The nanobody covered a short helix on its target, a viral protein known as virion structural protein, together with the loops on either side. The helix offered side chains to pack against, and the loops offered exposed backbone for hydrogen bonds. All structures and binding effects here are computed estimates, plausible but never measured.

Target sequence: MATRPNIKLLKGVDNNVYALLNAQTGYPAVTVGAALRIQNKGGPDVYIQEGLASIEVNGGTTLTTNKQACTKSDAVGVIATCINNTIINVEVI

Starting nanobody: QVQLQESGGGLEQPGGSLRLSCATSGVSFEIIEIGWYRQAPGKQRELVATFYINGNINYADFVEGRFTISRDNAKNTVYLQMNGLRPEDTAVYYCHAYILDLDEYEYGNYWGQGTQVTVSS

Predicted structure:
């Protein structure tokens, strides 16, 4: 199984998932709007929301360790946040 | 702080061309992604084309080879060359950038004010 490298998320900021994914050296661009499977590979909770707006307090979909979620097709962006630095794995579906 | 300034919008005939520009200014930043989204009345904002720090480029499927994104690193400017314009390309075009602020060490999403593109039929 050929997967892309994990994405590092910085705590306390809006991590733009498509932008970080598409900045990975040596990997082809993922179409913005492609449905993504996102899995929390670290310990801290990750919060996911479609769009490019900041996630409000208690907003977004919560991914605890090893849990995953899928985004809809045609999202204009995907934001991920976390309380502590962590990592996610992202695959196009 | 980082500012995005768009230019080049206007009125065109079907089949015509326009070139949009987005200049970035500010201090102590690194651009991770910069490109164009558009929003027509009654529709959600959608990607048109964007350029990534590693050289990757994204085009929306509806572009169909008609638009080309490029950059001029000396001017910190990204361009959208729009050829073969159609009435359905009528929209406000927004420059968007995902930027790392090197002083605060924080990512941020930035938008321009938008430039109107109208293709009359």
């Amino acid at each position: 199984m050929a997967t892309r490298p994990n994405i590092k998320l910085l705590k306390g900021v809006d991590n733009n998932v498509y932008a970080l994914l598409n900045a990975q050296t040596g990997y082809p661009a993922v179409t913005v709007g492609a449905a993504l499977r996102i899995q929390n590979k670290g310990g801290p909770d990750v919060y996911i929301q479609e769009g490019l707006a900041s996630i409000e307090v208690n907003g977004g979909t919560t991914l605890t360790t090893n849990k995953q979620a899928c985004t809809k097709s045609d999202a204009v962006g995907v934001i991920a946040t976390c309380i502590n630095n962590t990592i996610i794995n992202v695959e196009v579906i | 702080q980082v500012q995005l300034q768009e230019s080049g919008g206007g009125l065109e005939q079907p089949g015509g061309s326009l070139r949009l520009s987005c200049a970035t200014s500010g201090v102590s930043f690194e651009i991770i992604e910069i490109g164009w989204y558009r929003q027509a009345p009654g529709k959600q904002r959608e990607l048109v084309a964007t350029f990534y720090i590693n050289g990757n480029i994204n085009y929306a499927d509806f572009v169909e080879g008609r638009f080309t994104i490029s950059r001029d690193n000396a001017k910190n400017t990204v361009y959208l060359q729009m050829n073969g314009l159609r009435p359905e390309d009528t929209a406000v075009y927004y420059c968007h950038a995902y930027i790392l602020d090197l002083d605060e060490y924080e990512y941020g999403n930035y938008w321009g004010q938008g430039t109107q593109v109208t293709v009359s039929s």

Numbering runs sequentially along each chain, without an antibody scheme. The binder's CDR3 lay over the target from L10 to L20, CDR2 covered A19 through T31, and the framework reached V32, L52 and V76. Each candidate was built on the current lead, initially this starting design.

## Candidate 1: Y98→K + Y105→W

Binder Y98 rested against target N15, N16, A19 and L20 and hydrogen-bonded to the backbone of D14 and N16. Binder Y105 touched target L10. Under these substitutions, predicted binding was far worse, and no reliable pose emerged. A flexible, charged lysine probably stood in poorly for the ring at 98, though the tryptophan may have contributed.

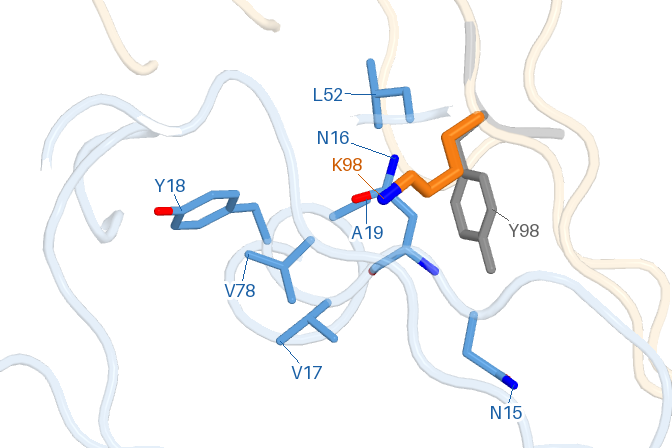
Y98→K, laid onto the lead's pose, with the old side chain gray, the new one orange, and target residues including N15, N16 and A19 blue. In every panel, a dashed line is a polar contact in that particular model; the text follows the consensus of the predictions, so the two can differ.

## Candidate 2: Y107→D + N109→V

Binder Y107 covered target L10, V13 and L20, while N109 hydrogen-bonded to target N16. With both substitutions present, the binder's hold was expected to loosen sharply. Its placement became uncertain, plausibly because a charge now faced a hydrophobic patch and valine lacked asparagine's hydrogen-bonding amide.

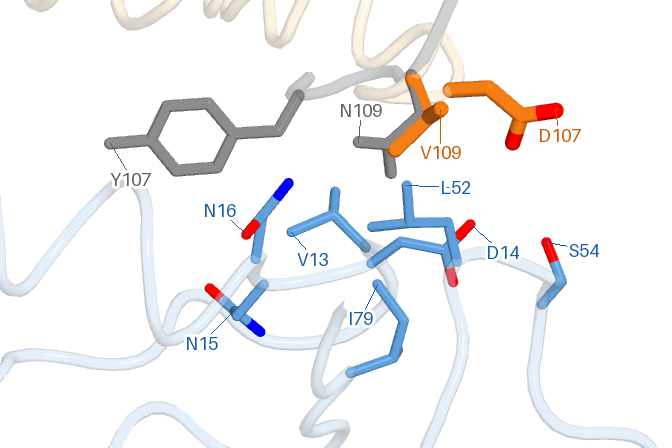
Y107→D + N109→V, overlaid on the lead's pose near target V13, D14, N15 and N16.

## Candidate 3: Y52→W + Y105→D

Binder Y52 lay against target A19 and N22, hydrogen-bonding to the latter, and Y105 met target L10. This candidate was predicted to bind far more weakly than the current lead. Its contacts could not be assigned. Tryptophan may have crowded the helix, or aspartate may have suited the leucine poorly.

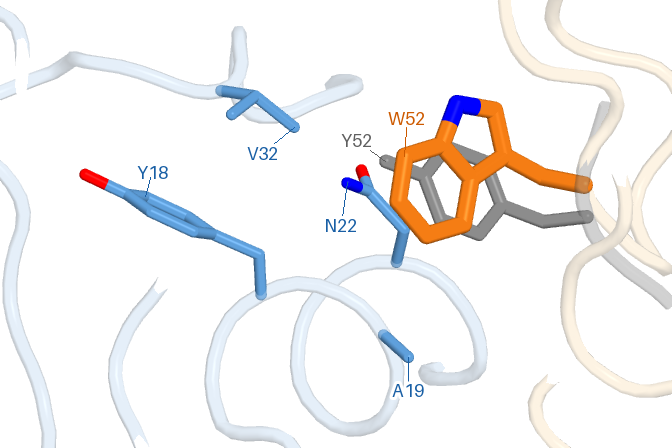
Y52→W beside target Y18, A19, N22 and V32.

## Candidate 4: N56→I + Y98→V

Binder N56 hydrogen-bonded to the target backbone at N22 and Y27 and touched A29, while the binder's Y98 sat at the start of the helix. Under this pair, modelled binding was much worse, with no dependable pose. Isoleucine cannot make side-chain hydrogen bonds and valine covers less surface than a ring, so either could have been responsible.

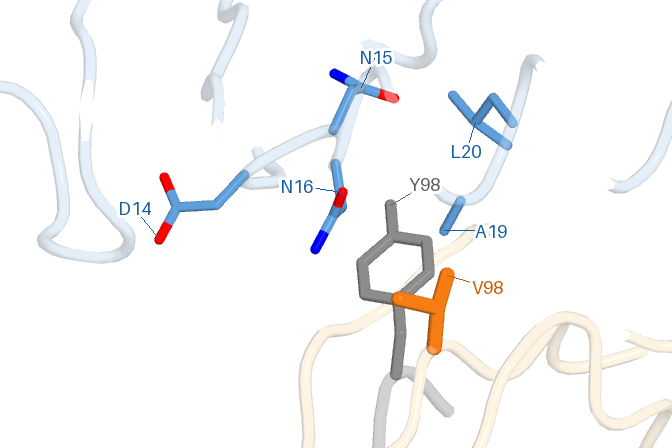
Y98→V with target D14, N15, N16, A19 and L20.

## Candidate 5: Y107→V + N109→H

These substitutions replaced the binder's ring over target L10, V13 and L20 and its amide bonded to N16. With both in place, the predicted hold loosened greatly, and the pose was unresolved. Valine, though hydrophobic, may have been too short to span the patch, but histidine's effect could not be separated.

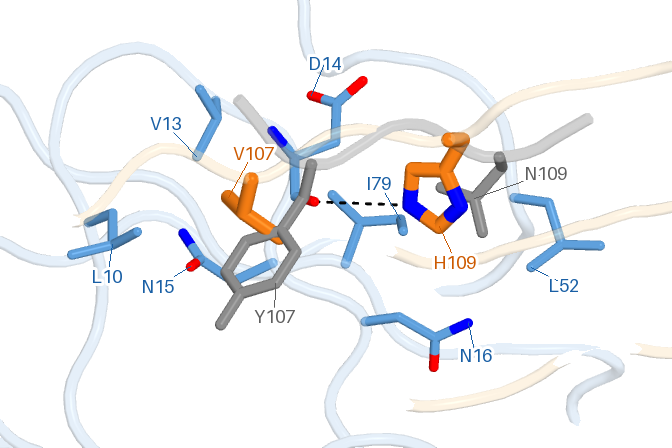
Y107→V + N109→H near target L10, V13 and N16.

## Candidate 6: N58→I + Y98→W

Binder N58 hydrogen-bonded to the backbone of target V30 and touched T31, while Y98 nestled among target N15, N16, A19 and L20. Once evaluated, this binder was expected to bind more weakly than the current lead. No trustworthy pose explained why, but a missing backbone bond or an oversized ring were both possibilities.

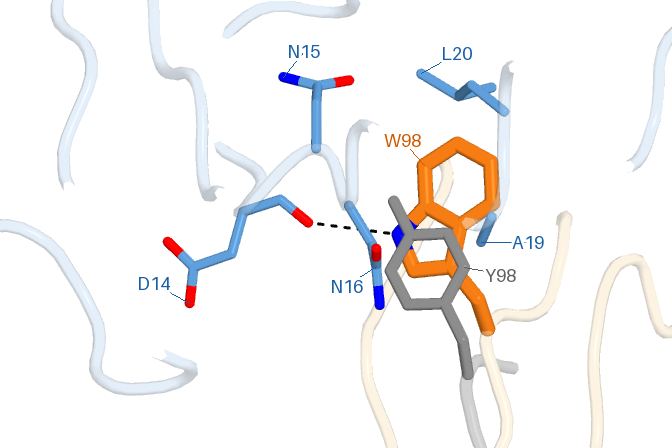
Y98→W among target N15, N16, A19 and L20.

## Candidate 7: Y52→S + Y98→D

Both binder tyrosines leaned on the target helix, sharing A19. Under these substitutions, computed binding was far worse, and the nanobody could not be placed with confidence. Trading two rings for small polar groups probably removed much of the packing.

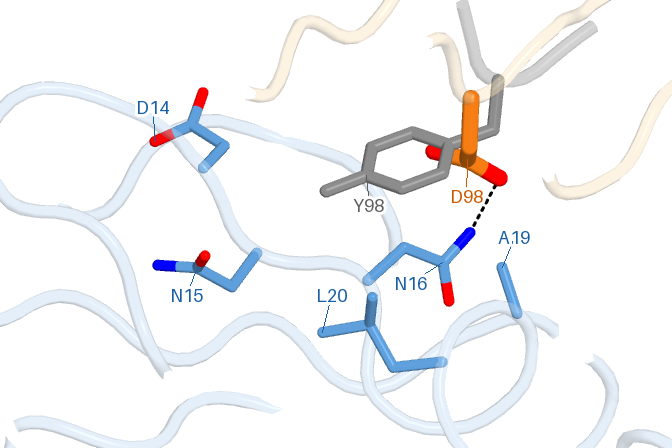
Y98→D near target D14, N16, A19 and L20.

## Candidate 8: E33→M + Y98→K

Binder E33, in CDR1, only grazed target A19, a residue that the binder's Y98 also contacted. Given both substitutions, the hold was predicted to slacken greatly. Again there was no reliable pose. Lysine at 98 had now fared badly with two different partners, which cast suspicion on it without isolating it.

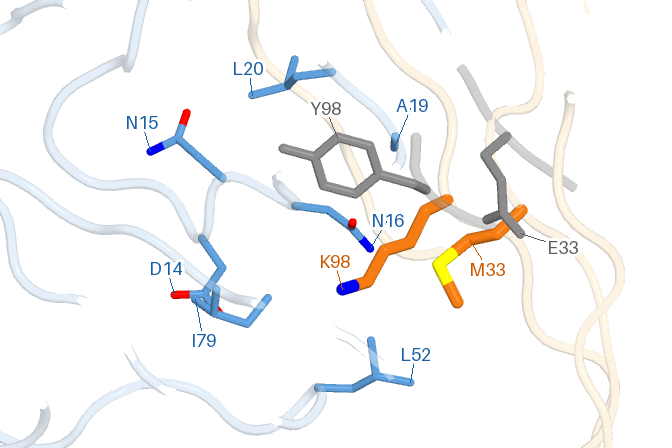
E33→M + Y98→K with target N15, N16, A19 and L20.

## Candidate 9: Y52→M + Y105→W

Binder Y52 contacted target A19 and N22, and Y105 contacted target L10. This candidate was computed to bind much more weakly than the current lead, and its orientation was uncertain. Flexible methionine may have been a poor replacement for a flat ring, although Y105→W had also featured in an earlier loss.

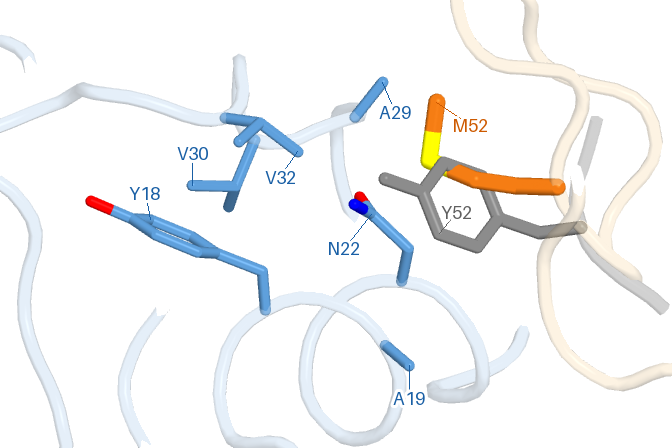
Y52→M beside target Y18, A19, N22 and V32.

## Candidate 10: N54→L + Y98→N

Binder N54 hydrogen-bonded to the backbone of target N22, A23 and Q24 at the end of the helix, while Y98 covered its start. Under this pair, predicted binding was far poorer, with no settled pose. The substitutions may have weakened the attachment at both ends at once.

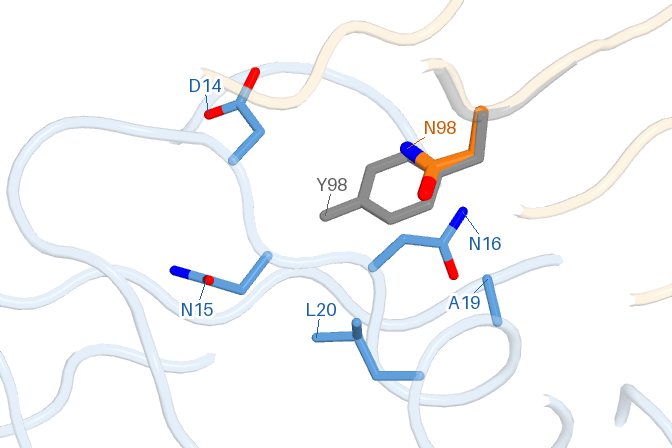
Y98→N, superimposed on the lead's pose near target N15, N16, A19 and L20.

## Candidate 11: Y98→F + E106→R

Binder Y98 combined ring packing with bonds to the backbone of target D14 and N16, and E106 touched target V13. With both substitutions present, the hold was predicted to tighten greatly. This became the current lead.

F98 gave up the hydrogen bonds but kept the packing against target N15, N16, A19 and L20. R106 still touched V13 and added a bond to the backbone of target G12. Elsewhere in the binder, Y107 reached target N15, N109 bonded to the D14 backbone, and H96 lost contact with target L52. The ring at 98 therefore seemed to matter more than its hydroxyl, though either substitution could have driven the gain.

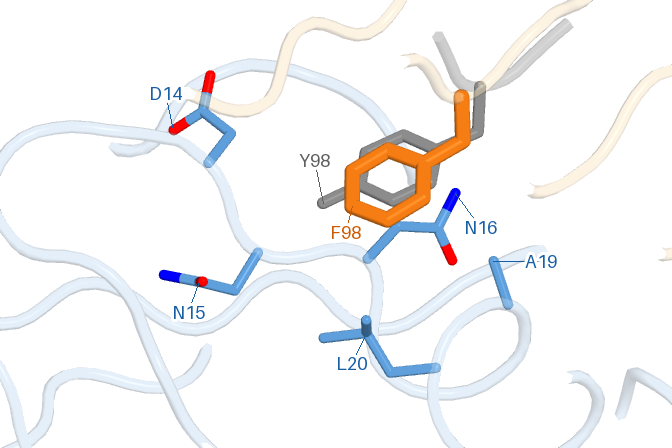
Y98→F with target D14, N15, N16, A19 and L20.

## Candidate 12: Y52→F + N109→D

Binder Y52 hydrogen-bonded to target N22, and N109 to target N16 and the D14 backbone. This candidate was predicted to bind far more weakly than the current lead and had no dependable pose. Aspartate cannot donate hydrogen bonds as asparagine does, and its charge may have been unwelcome near D14. The missing hydroxyl at 52 could also have mattered.

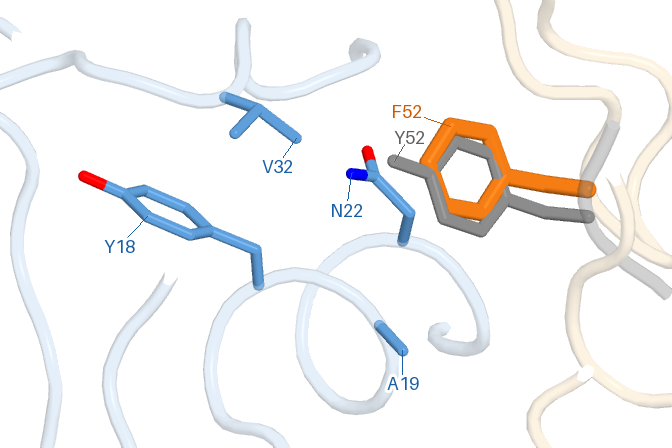
Y52→F beside target Y18, A19, N22 and V32.

## Candidate 13: D101→V + E104→S

Neither of these acidic CDR3 residues made lasting contact with the target. Under the two substitutions, predicted binding was better, and both were carried forward in the current lead. The new residues made no steady contact either, so contacts did not explain the gain. Reduced negative charge or altered loop preferences might have helped.

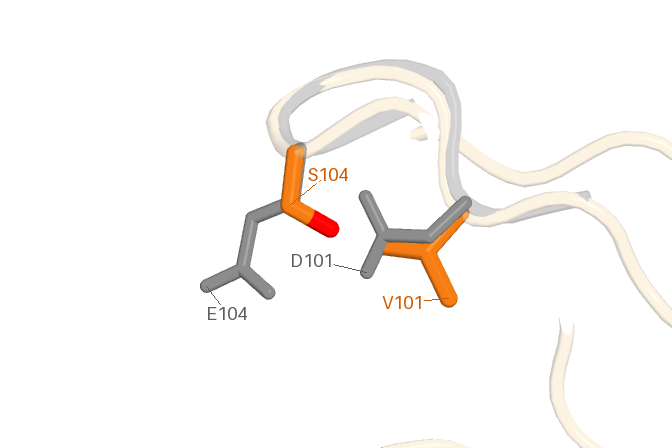
D101→V + E104→S, with no target residue near enough to draw.

## Candidate 14: Y52→F + N54→L

Binder Y52 bonded to target N22, and N54 to the target backbone from N22 to Q24. With both replaced, the hold was expected to stay about the same, and the current lead was retained.

Those hydrogen bonds disappeared, but F52 packed against target A19, N22 and V32, and L54 against A23 and Q24. Among other shifts, binder I32 and I53 gained contact with the helix while E33 lost it. Added packing apparently offset the lost bonds. The tolerance of F52 here also pointed toward N109→D as the likelier problem in candidate 12.

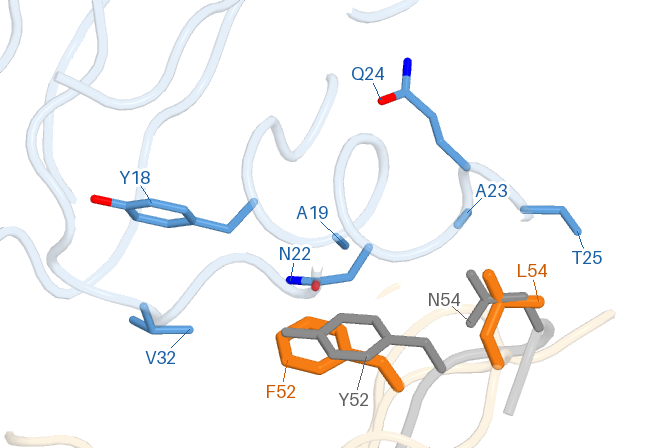
Y52→F + N54→L near target A19, N22, A23, Q24 and V32.

## Candidate 15: I32→Q + E33→M

Binder I32 brushed target A19 and A23, and E33 rested on A19. This binder was modelled as binding much more weakly than the current lead.

M33 still touched A19, but Q32 made no steady contact. Despite some new contacts elsewhere, binder Y52 lost its bond to target N22, and N54 lost its bonds to the A23 and Q24 backbone. These CDR1 positions may have helped hold CDR2 against the helix.

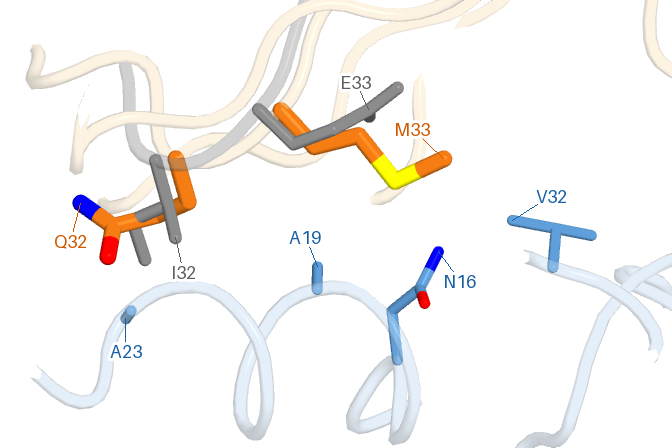
I32→Q + E33→M with target N16, A19, A23 and V32.

## Candidate 16: N54→L + L102→G

Binder N54 bonded to the backbone at the end of the target helix, whereas L102 had no persistent target contact. Under this pair, computed binding was far worse.

L54 kept only its packing against target A23. Binder N56 lost its bonds to the N22 and Y27 backbone, and Y105 left target L10. Since L54 had been tolerated alongside F52, glycine may have made CDR3 too flexible, or leucine may have needed that neighbouring substitution.

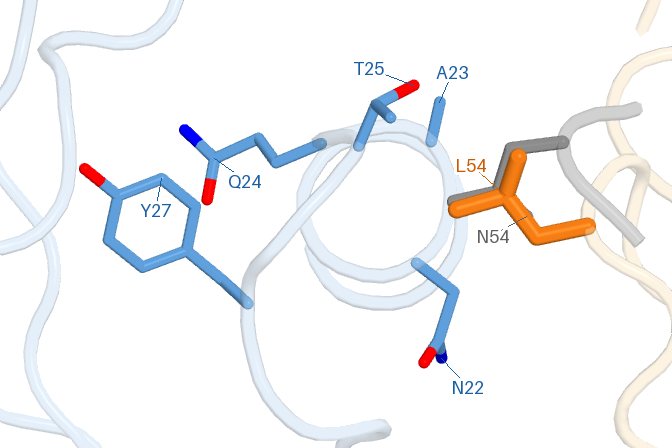
N54→L beside target N22, A23, Q24, T25 and Y27.

The best design was candidate 13, carrying Y98→F + D101→V + E104→S + E106→R. It was predicted to bind far better than the starting nanobody, with a confidently modelled interface.

Final sequence: QVQLQESGGGLEQPGGSLRLSCATSGVSFEIIEIGWYRQAPGKQRELVATFYINGNINYADFVEGRFTISRDNAKNTVYLQMNGLRPEDTAVYYCHAFILVLDSYRYGNYWGQGTQVTVSS

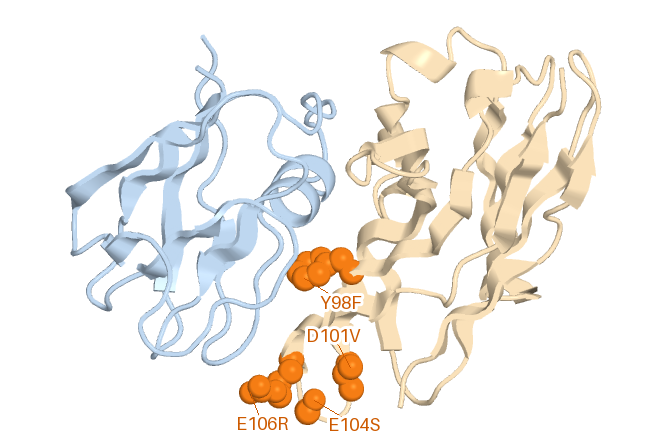
The whole final complex, with the target pale blue, the binder pale orange, and side chains that differ from the start as orange spheres.

The predictions favored aromatic rings on the target's helix and neighbouring hydrophobic patch: binder F98 against N15, N16, A19 and L20, Y107 across L10, V13 and L20, Y105 on L10, and Y52 against A19 and N22. Around these, they favored side chains able to hydrogen-bond to exposed target backbone, namely binder N54, N56, N58, N109 and R106, although F52 with L54 was a comparable alternative. Framework residues Y37, L47 and W111 supplied further packing, and a less acidic CDR3 was preferred.

Because substitutions came in pairs, warnings about single positions remain inferences. The predictions disfavored candidates with small, charged or oversized residues at binder position 98, no ring at 107, replacements for Y105 or N109, or anything tried at 52 other than a tyrosine or phenylalanine. They also argued for care with I32, E33 and L102, which touched the target little or not at all but may have supported the loops that did.